Sequence changes in a minibinder against a Streptococcus family 8 glycosyl transferase

Target, glycosyl transferase family 8 from Streptococcus: MEHLEFLIKALPDVHFHILAHTTFASQVVDLQRYLNVTIYPGFNRYNFENVLSKVDFYLDINHFNEIMNITQEIHNLGKPIFAFDNTSKDPTGGSQIFSSQTPETMVVAIKAYLNSLDK

Starting minibinder: SRHALIQAGANKRIFDRFEKLFDAIESEREKRRFDDEYDAAIVAFGRANPENPSDAQVERMLARIDAIRERVQ

Computed backbone of the complex, before any changes:
Amino acid sequence: MEHLEFLIKALPDVHFHILAHTTFASQVVDLQRYLNVTIYPGFNRYNFENVLSKVDFYLDINHFNEIMNITQEIHNLGKPIFAFDNTSKDPTGGSQIFSSQTPETMVVAIKAYLNSLDK
Amino acid sequence: SRHALIQAGANKRIFDRFEKLFDAIESEREKRRFDDEYDAAIVAFGRANPENPSDAQVERMLARIDAIRERVQ
């Protein structure tokens, strides 16, 4: 996970839905201490569809393979994808890509997007 | 409120086996039972293997998924 805890702390008004599949590394489990984090064990179609019904954006920030065609599903909903240069998996090239060396630039872009939704 | 989605780590071999078997089930009741038993099994697998699982651990989980499918029929 590239900068996930930094993003959680920088965006307290965003609720982070983490669909965990095969790992409950202490780093991921520890994130449940944040009030704006929910972890879903058993990353499957039902958990995915439940979260998709409310999602505003997707974070393509893990180093693992994509499952459930998630980037295409997000694009089909007309929602943005924010990724780091070392984690981006979106074959369409439609994701917004940020340097993993300066994660605060992703925060700025996310906030600008969310502010545009408030109008 | 605003909502972000993140995918935490996934084992491709384990998920691909689940999805193949899940998609082949015609009964919605059996799909839900299979999914529920898979969820319990994958949570237990993740707790037992918090880092990268060995090939042997993956093979055992694949066999467990197959056994869950047999039991649900």
């Amino acid at each position: 996970m590239e900068h996930l805890e930094f993003l959680i702390k920088a965006l307290p008004d965003v609720h982070f839905h983490i669909l965990a599949h095969t790992t409950f590394a202490s780093q991921v489990v520890d994130l449940q201490r944040y009030l704006n984090v929910t972890i879903y064990p058993g990353f499957n179609r039902y958990n995915f569809e439940n979260v998709l019904s409310k999602v505003d954006f997707y974070l393509d920030i893990n180093h693992f393979n994509e499952i459930m065609n998630i980037t295409q599903e997000i694009h089909n909903l007309g929602k943005p994808i924010f990724a780091f240069d070392n984690t981006s998996k979106d074959p369409t090239g439609g994701s917004q890509i940020f340097s993993s060396q300066t994660p605060e630039t992703m925060v700025v872009a996310i906030k600008a997007y969310l502010n545009s939704l408030d109008k | 409120s605003r909502h972000a989605l993140i995918q935490a780590g996934a084992n491709k071999r384990i998920f691909d086996r689940f999805e193949k078997l899940f998609d082949a089930i015609e009964s919605e009741r059996e799909k839900r039972r299979f999914d529920d038993e898979y969820d319990a099994a994958i949570v237990a697998f993740g707790r037992a293997n918090p880092e990268n699982p060995s090939d042997a651990q993956v093979e055992r989980m694949l066999a467990r998924i197959d056994a869950i499918r047999e039991r649900v029929q």

All structures and all shifts in binding described here were computed, and none was checked by experiment.

(1) The first candidate, Tyr38→Glu, left predicted binding essentially unchanged. In the binder's second helix, Tyr38 had hydrogen-bonded to target His21, whereas glutamate only grazed target Gly42, Phe43 and Asn44. The lost bond may have mattered little, or been offset by a new contact between binder Glu51 and target Ala25. The starting design remained the reference.

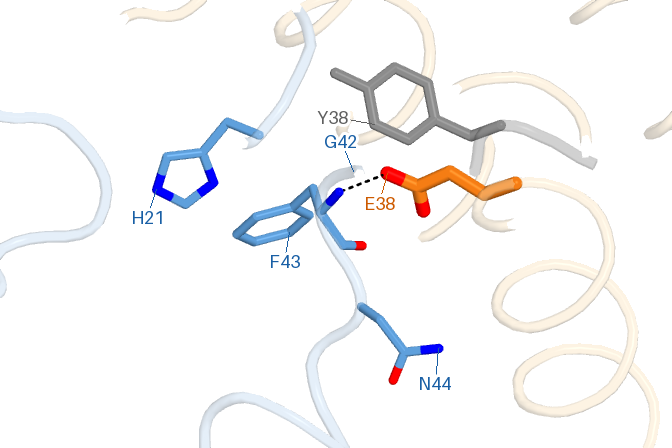
Tyr38→Glu beside target His21, Phe43 and Asn44, with the old side chain in gray, the new one in orange and target residues in blue. Here and below, any dashes link polar atoms that lie close in one sampled model; the text goes by what most predictions agree on, which may be fewer bonds.

(2) Arg2→Leu, His3→Leu and Glu28→Met together were predicted to weaken binding. In the binder's first strand, Arg2 had formed a salt bridge with target Asp118 and His3 a hydrogen bond with target His17, while Glu28 in the second helix had hardly reached the target. Leucine can make neither side-chain interaction, but the candidate could not be placed reliably, so the cause remained uncertain.

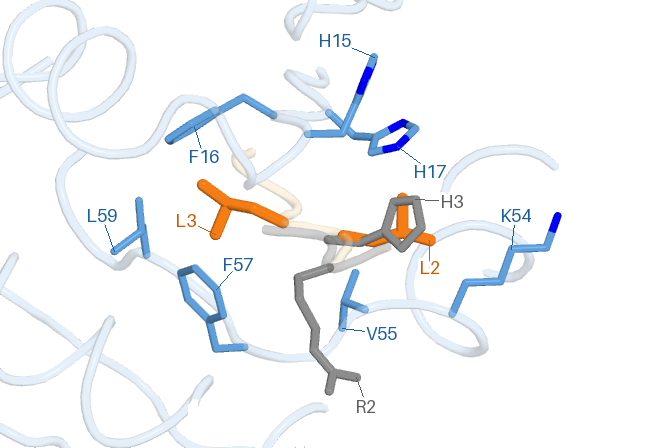
Arg2→Leu and His3→Leu with target His15, His17, Lys54 and Phe57.

(3) With Phe22→Tyr, Lys31→Phe and Pro50→Asp, the candidate ranked about level with the reference and was not retained. Tyr22 in the binder's first helix hydrogen-bonded to the backbone of target Phe43 and Arg45, and Phe31 in the second lay against target Asn44 and Tyr46. Binder Asp50, in a loop, found no lasting partner. Binder Gln7 meanwhile lost its bonds to the backbone of target Asn65 and Ile67, possibly cancelling the gains.

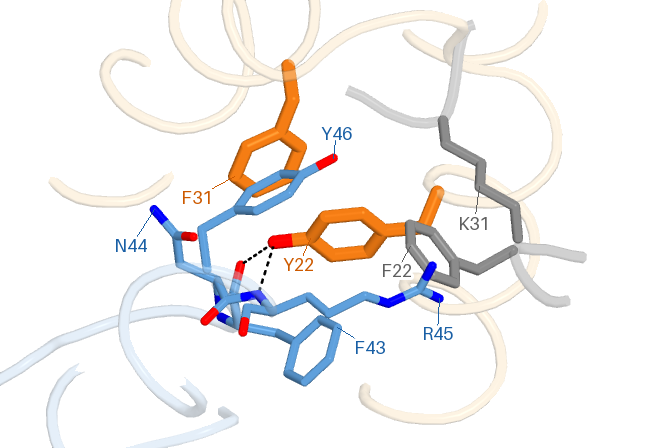
Phe22→Tyr and Lys31→Phe with target Phe43, Asn44, Arg45 and Tyr46.

(4) His3→Glu was predicted to strengthen binding, and this candidate became the reference. Glutamate preserved the hydrogen bond to target His17 and the backbone pairing with target Asp56 and Phe57. Like histidine, it rested against target Lys54, where a negative charge was plausibly a better match, although no salt bridge was seen. Binder Ile6 also gained contact with target Ile18, and binder Asn11 and Ile14 with target His21.

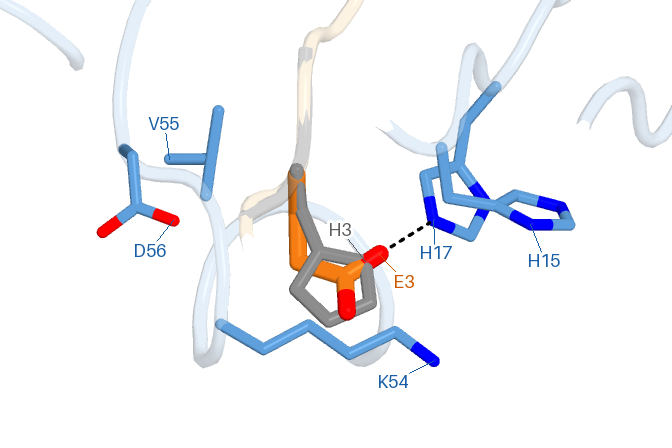
His3→Glu with target His17, Lys54 and Asp56.

(5) On introducing Leu5→Phe, Gln7→Ile and Asp39→Glu, the modelled interface improved, and all three changes were carried forward. On the strand, Phe5 kept leucine's contacts with target Leu19, Val51 and Tyr58 and added target His17, Phe48, Leu52, Val55 and Ile70. Binder Ile7 traded glutamine's side-chain hydrogen bonds for packing against target Leu19, Tyr58 and Ile67. In the second helix, the longer Glu39 hydrogen-bonded to target Asn44. Fuller coverage of a hydrophobic surface was a likely explanation, but the contributions were not separated.

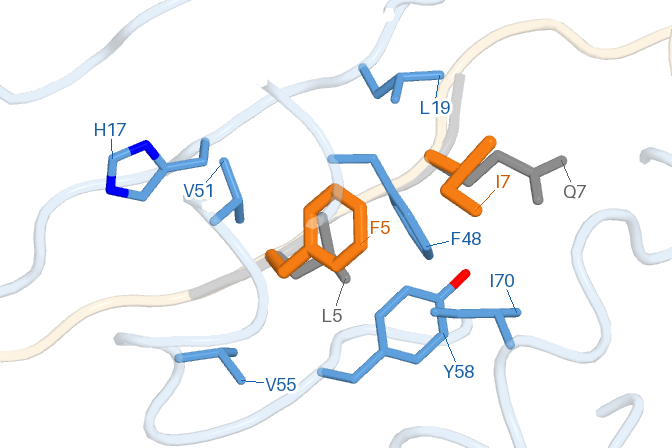
Leu5→Phe and Gln7→Ile with target Leu19, Phe48, Val51, Tyr58 and Ile70.

(6) The candidate bearing Phe22→Trp, Asp35→Glu and Glu39→Arg was expected to be a weaker binder. Tryptophan maintained the packing against target Arg45, but both second-helix positions lost their hydrogen bonds to target Asn44, and position 35 also lost its bond to the backbone of target Arg45. This polar patch appeared sensitive to side-chain length or charge.

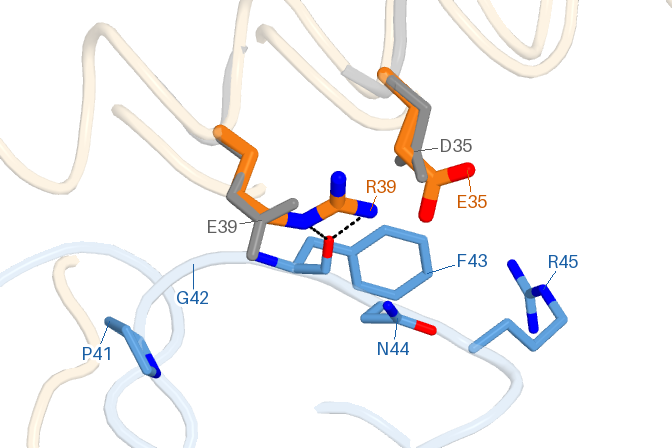
Asp35→Glu and Glu39→Arg with target Phe43, Asn44 and Arg45, the old binder being superposed on the new pose.

(7) Phe5→Met alone reduced predicted binding. Methionine preserved the strand pairing and the hydrophobic partners but no longer touched target His17, and binder Ala8 lost contact with target Val28. A broad, rigid ring probably filled this site better than a flexible chain.

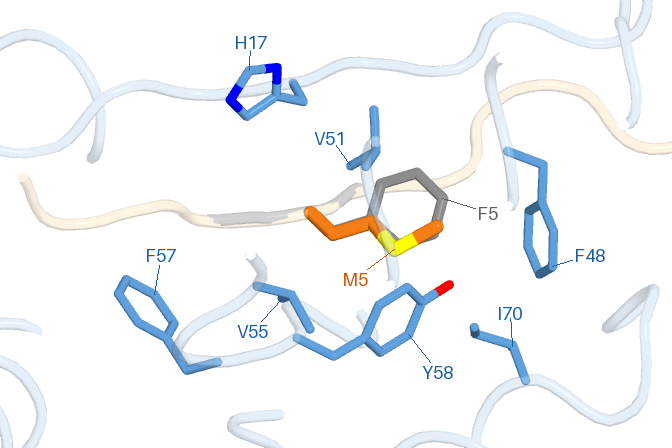
Phe5→Met with target His17, Phe48, Val51, Tyr58 and Ile70.

(8) A candidate combining Ile7→Val, Gly9→Pro and Tyr38→Trp ranked lower than the reference. The shorter valine gave up target Leu19, Tyr58 and Ile70. In the loop after the strand, proline, which has no amide hydrogen and restricts the backbone, touched target Phe64 but lost glycine's backbone bond to target His21. Binder Trp38 bonded to the backbone of target Phe43 instead of to His21. Any of these losses could have contributed.

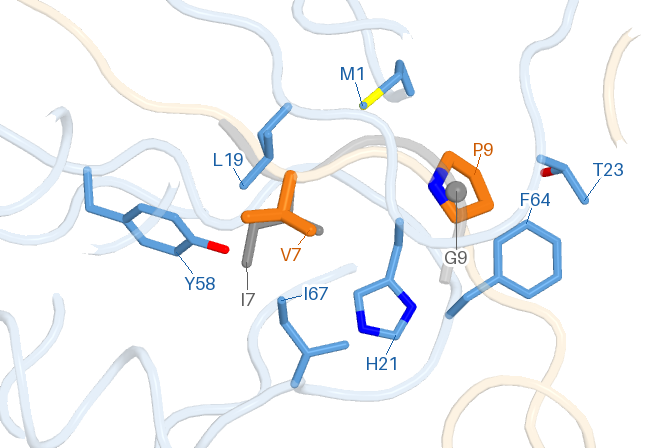
Ile7→Val and Gly9→Pro with target Leu19, His21, Tyr58, Phe64 and Ile67.

(9) With Ala8→Val, Arg32→Trp and Glu39→Met, the modelled interface deteriorated sharply. At the strand's end, valine met target Met1, Ile18 and Ala20 in place of Val28, and neighbouring binder Gly9 lost its backbone bond to target His21, suggesting that the extra bulk displaced the chain. In the second helix, Met39 could not reproduce the hydrogen bond to target Asn44, while Trp32 lay against target Tyr46 as arginine had.

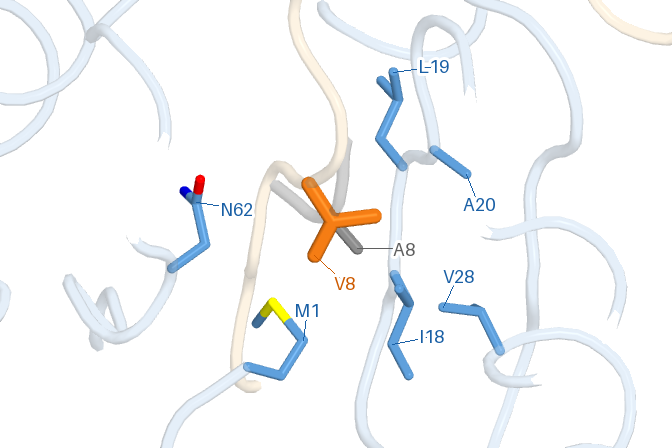
Ala8→Val with target Met1, Ile18, Ala20 and Val28.

(10) Arg2→Gln, Phe5→Asn and Ala10→Met were predicted to weaken binding greatly. No dependable bound arrangement emerged, so only the former contacts offered clues. A small polar asparagine seemed ill suited to the hydrophobic site around target Leu19, Val51 and Tyr58. The other changes removed the charge paired with target Asp118 and enlarged a loop residue beside target Ile67, and may also have played a part.

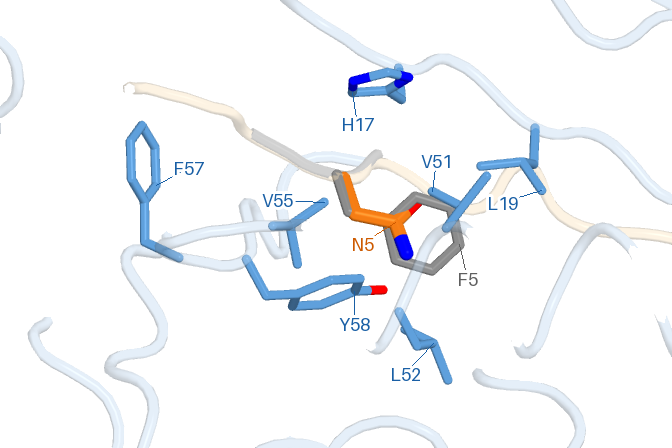
Phe5→Asn with target Leu19, Val51, Leu52 and Tyr58.

(11) The candidate with Ser1→Gln, Arg2→Lys and Phe18→Tyr was expected to be a much stronger binder and became the reference. At the binder's N terminus, glutamine lay against target His15, whereas serine had made only marginal contacts. Lysine kept the packing with target Leu114 and Leu117 without the salt bridge to target Asp118. In the first helix, Tyr18 stayed against target Phe43 and, with its added hydroxyl, hydrogen-bonded to target Arg45, which also gained a salt bridge from binder Asp35. Closer engagement of that arginine may have helped, though no change was tested alone.

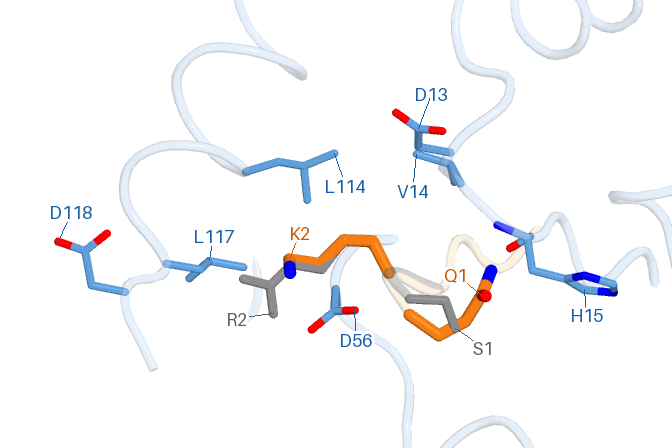
Ser1→Gln and Arg2→Lys with target His15, Leu114, Leu117 and Asp118.

(12) Phe22→Asp reduced predicted binding markedly. The first-helix ring had lain against target Arg45, which the short aspartate scarcely reached despite its complementary charge. Binder Lys31 also came close to that arginine, a potentially repulsive pairing, and several strand contacts were lost. Position 22 appeared to need packing surface more than negative charge.

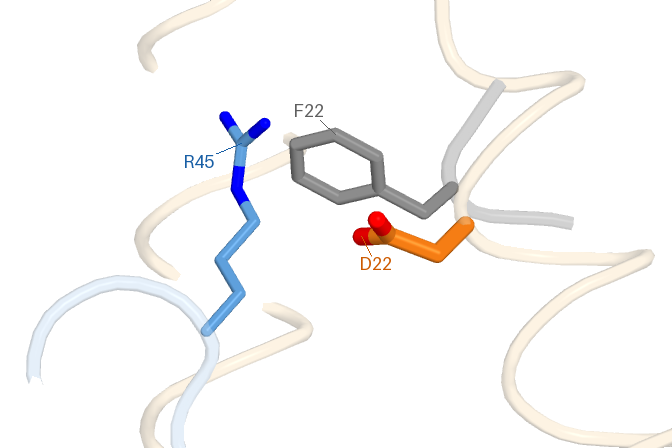
Phe22→Asp with target Arg45.

(13) Glu3→Tyr, Ile6→Ala and Ile7→Ser gave a candidate that ranked far lower. All three strand positions kept their backbone hydrogen bonds. However, alanine relinquished target Leu4, Phe16, Leu59 and Ile61, serine lost target Leu19, Tyr58, Phe64, Ile67 and Ile70, and tyrosine made no hydrogen bond to target His17. Backbone pairing apparently could not make up for the missing side-chain interactions.

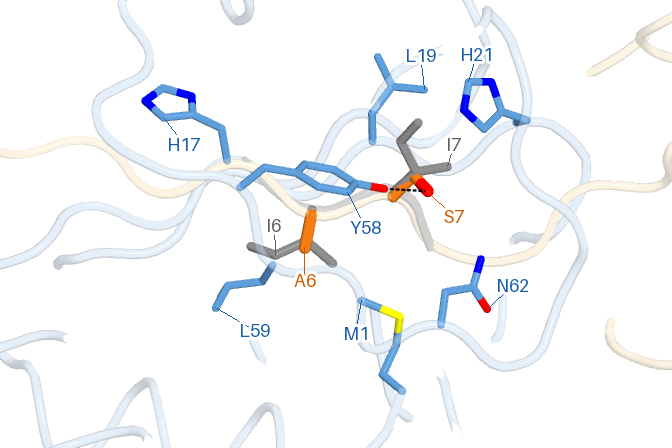
Ile6→Ala and Ile7→Ser with target Leu19, Tyr58, Leu59 and Asn62.

(14) After Glu3→His, Glu39→Thr and Arg47→Ala, predicted binding was greatly reduced. Histidine still bonded to target His17 but reversed the favorable change of candidate 4. In the second helix, the shorter Thr39 lost the hydrogen bond to target Asn44, and Ala47 no longer reached target Phe24. The decline may have reflected these effects in combination.

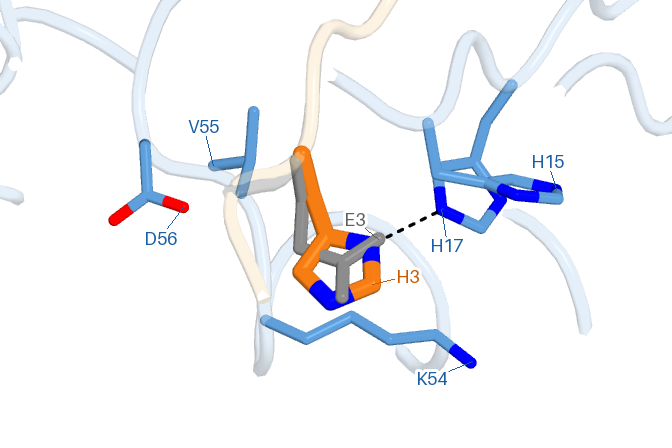
Glu3→His with target His17, Lys54 and Asp56.

(15) Val43→Ile had no appreciable effect on predicted binding, and the reference was kept. The larger second-helix side chain settled against target Phe24 and Pro41, which valine had only brushed. Additional packing at this spot seemed to offer little.

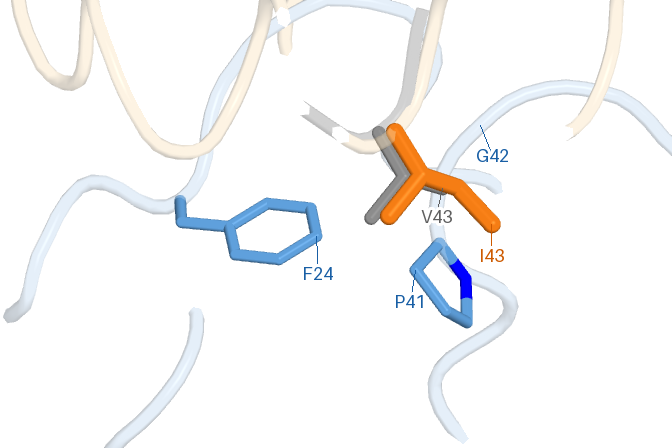
Val43→Ile with target Phe24, Pro41 and Gly42.

(16) Glu3→Trp, Ala8→Thr and Glu51→Tyr were together predicted to weaken binding substantially. Tryptophan reached target Val51 but forfeited the hydrogen bond to target His17, and binder Tyr51, in a loop, remained peripheral. With threonine at position 8, as earlier with valine, binder Gly9 lost its backbone bond to target His21. This recurrence suggested that β-branched residues fitted poorly there, although neither was tested alone.

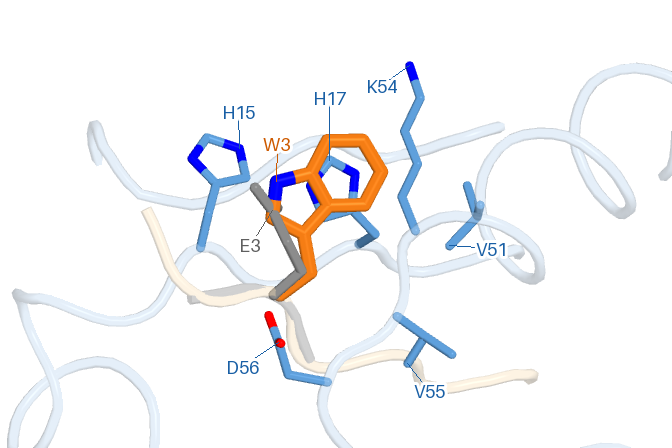
Glu3→Trp with target His17, Val51 and Lys54.

Candidate 11 was the best overall, ranking far higher than the starting design, and its interface was predicted with confidence. It carried Ser1→Gln, Arg2→Lys, His3→Glu, Leu5→Phe, Gln7→Ile, Phe18→Tyr and Asp39→Glu.

Final minibinder: QKEAFIIAGANKRIFDRYEKLFDAIESEREKRRFDDEYEAAIVAFGRANPENPSDAQVERMLARIDAIRERVQ

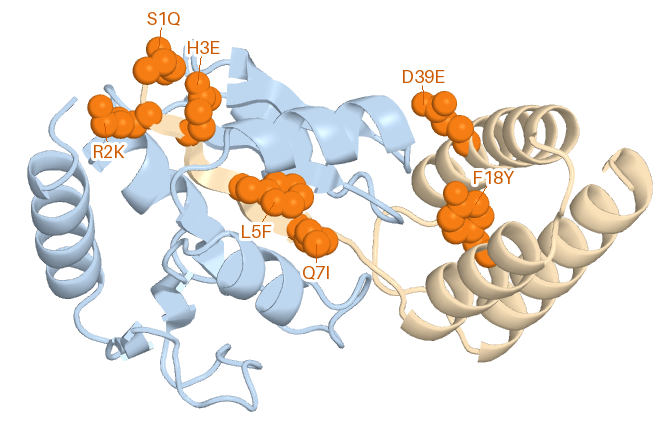
The final complex, with the target in pale blue, the binder in pale orange and side chains that differ from the start as orange spheres.

The predictions favored a binder whose first strand, residues 2 to 8, paired with the target backbone along His15 to His21 on one side and Asp56 to Asn62 on the other. On that strand, single changes supported glutamate over histidine at position 3 and phenylalanine over methionine at position 5. Combined changes pointed, less directly, to large aliphatic residues such as isoleucine at positions 6 and 7, followed by a small alanine and a glycine at 8 and 9 where the chain passed target His21.

On the binder's helices, the models favored engaging target Phe43, Asn44 and Arg45 through tyrosine at position 18, an aromatic ring at 22, aspartate at 35 and glutamate at 39. Of these, only position 22 was probed alone. Binder positions 38 and 43 tolerated glutamate and isoleucine, respectively, without predicted gain. The predictions argued against small or polar residues at positions 5 to 7, large aromatics at 3, β-branching at 8, proline at 9, aspartate at 22, and replacements at 35 or 39 that withdrew from target Asn44 and Arg45.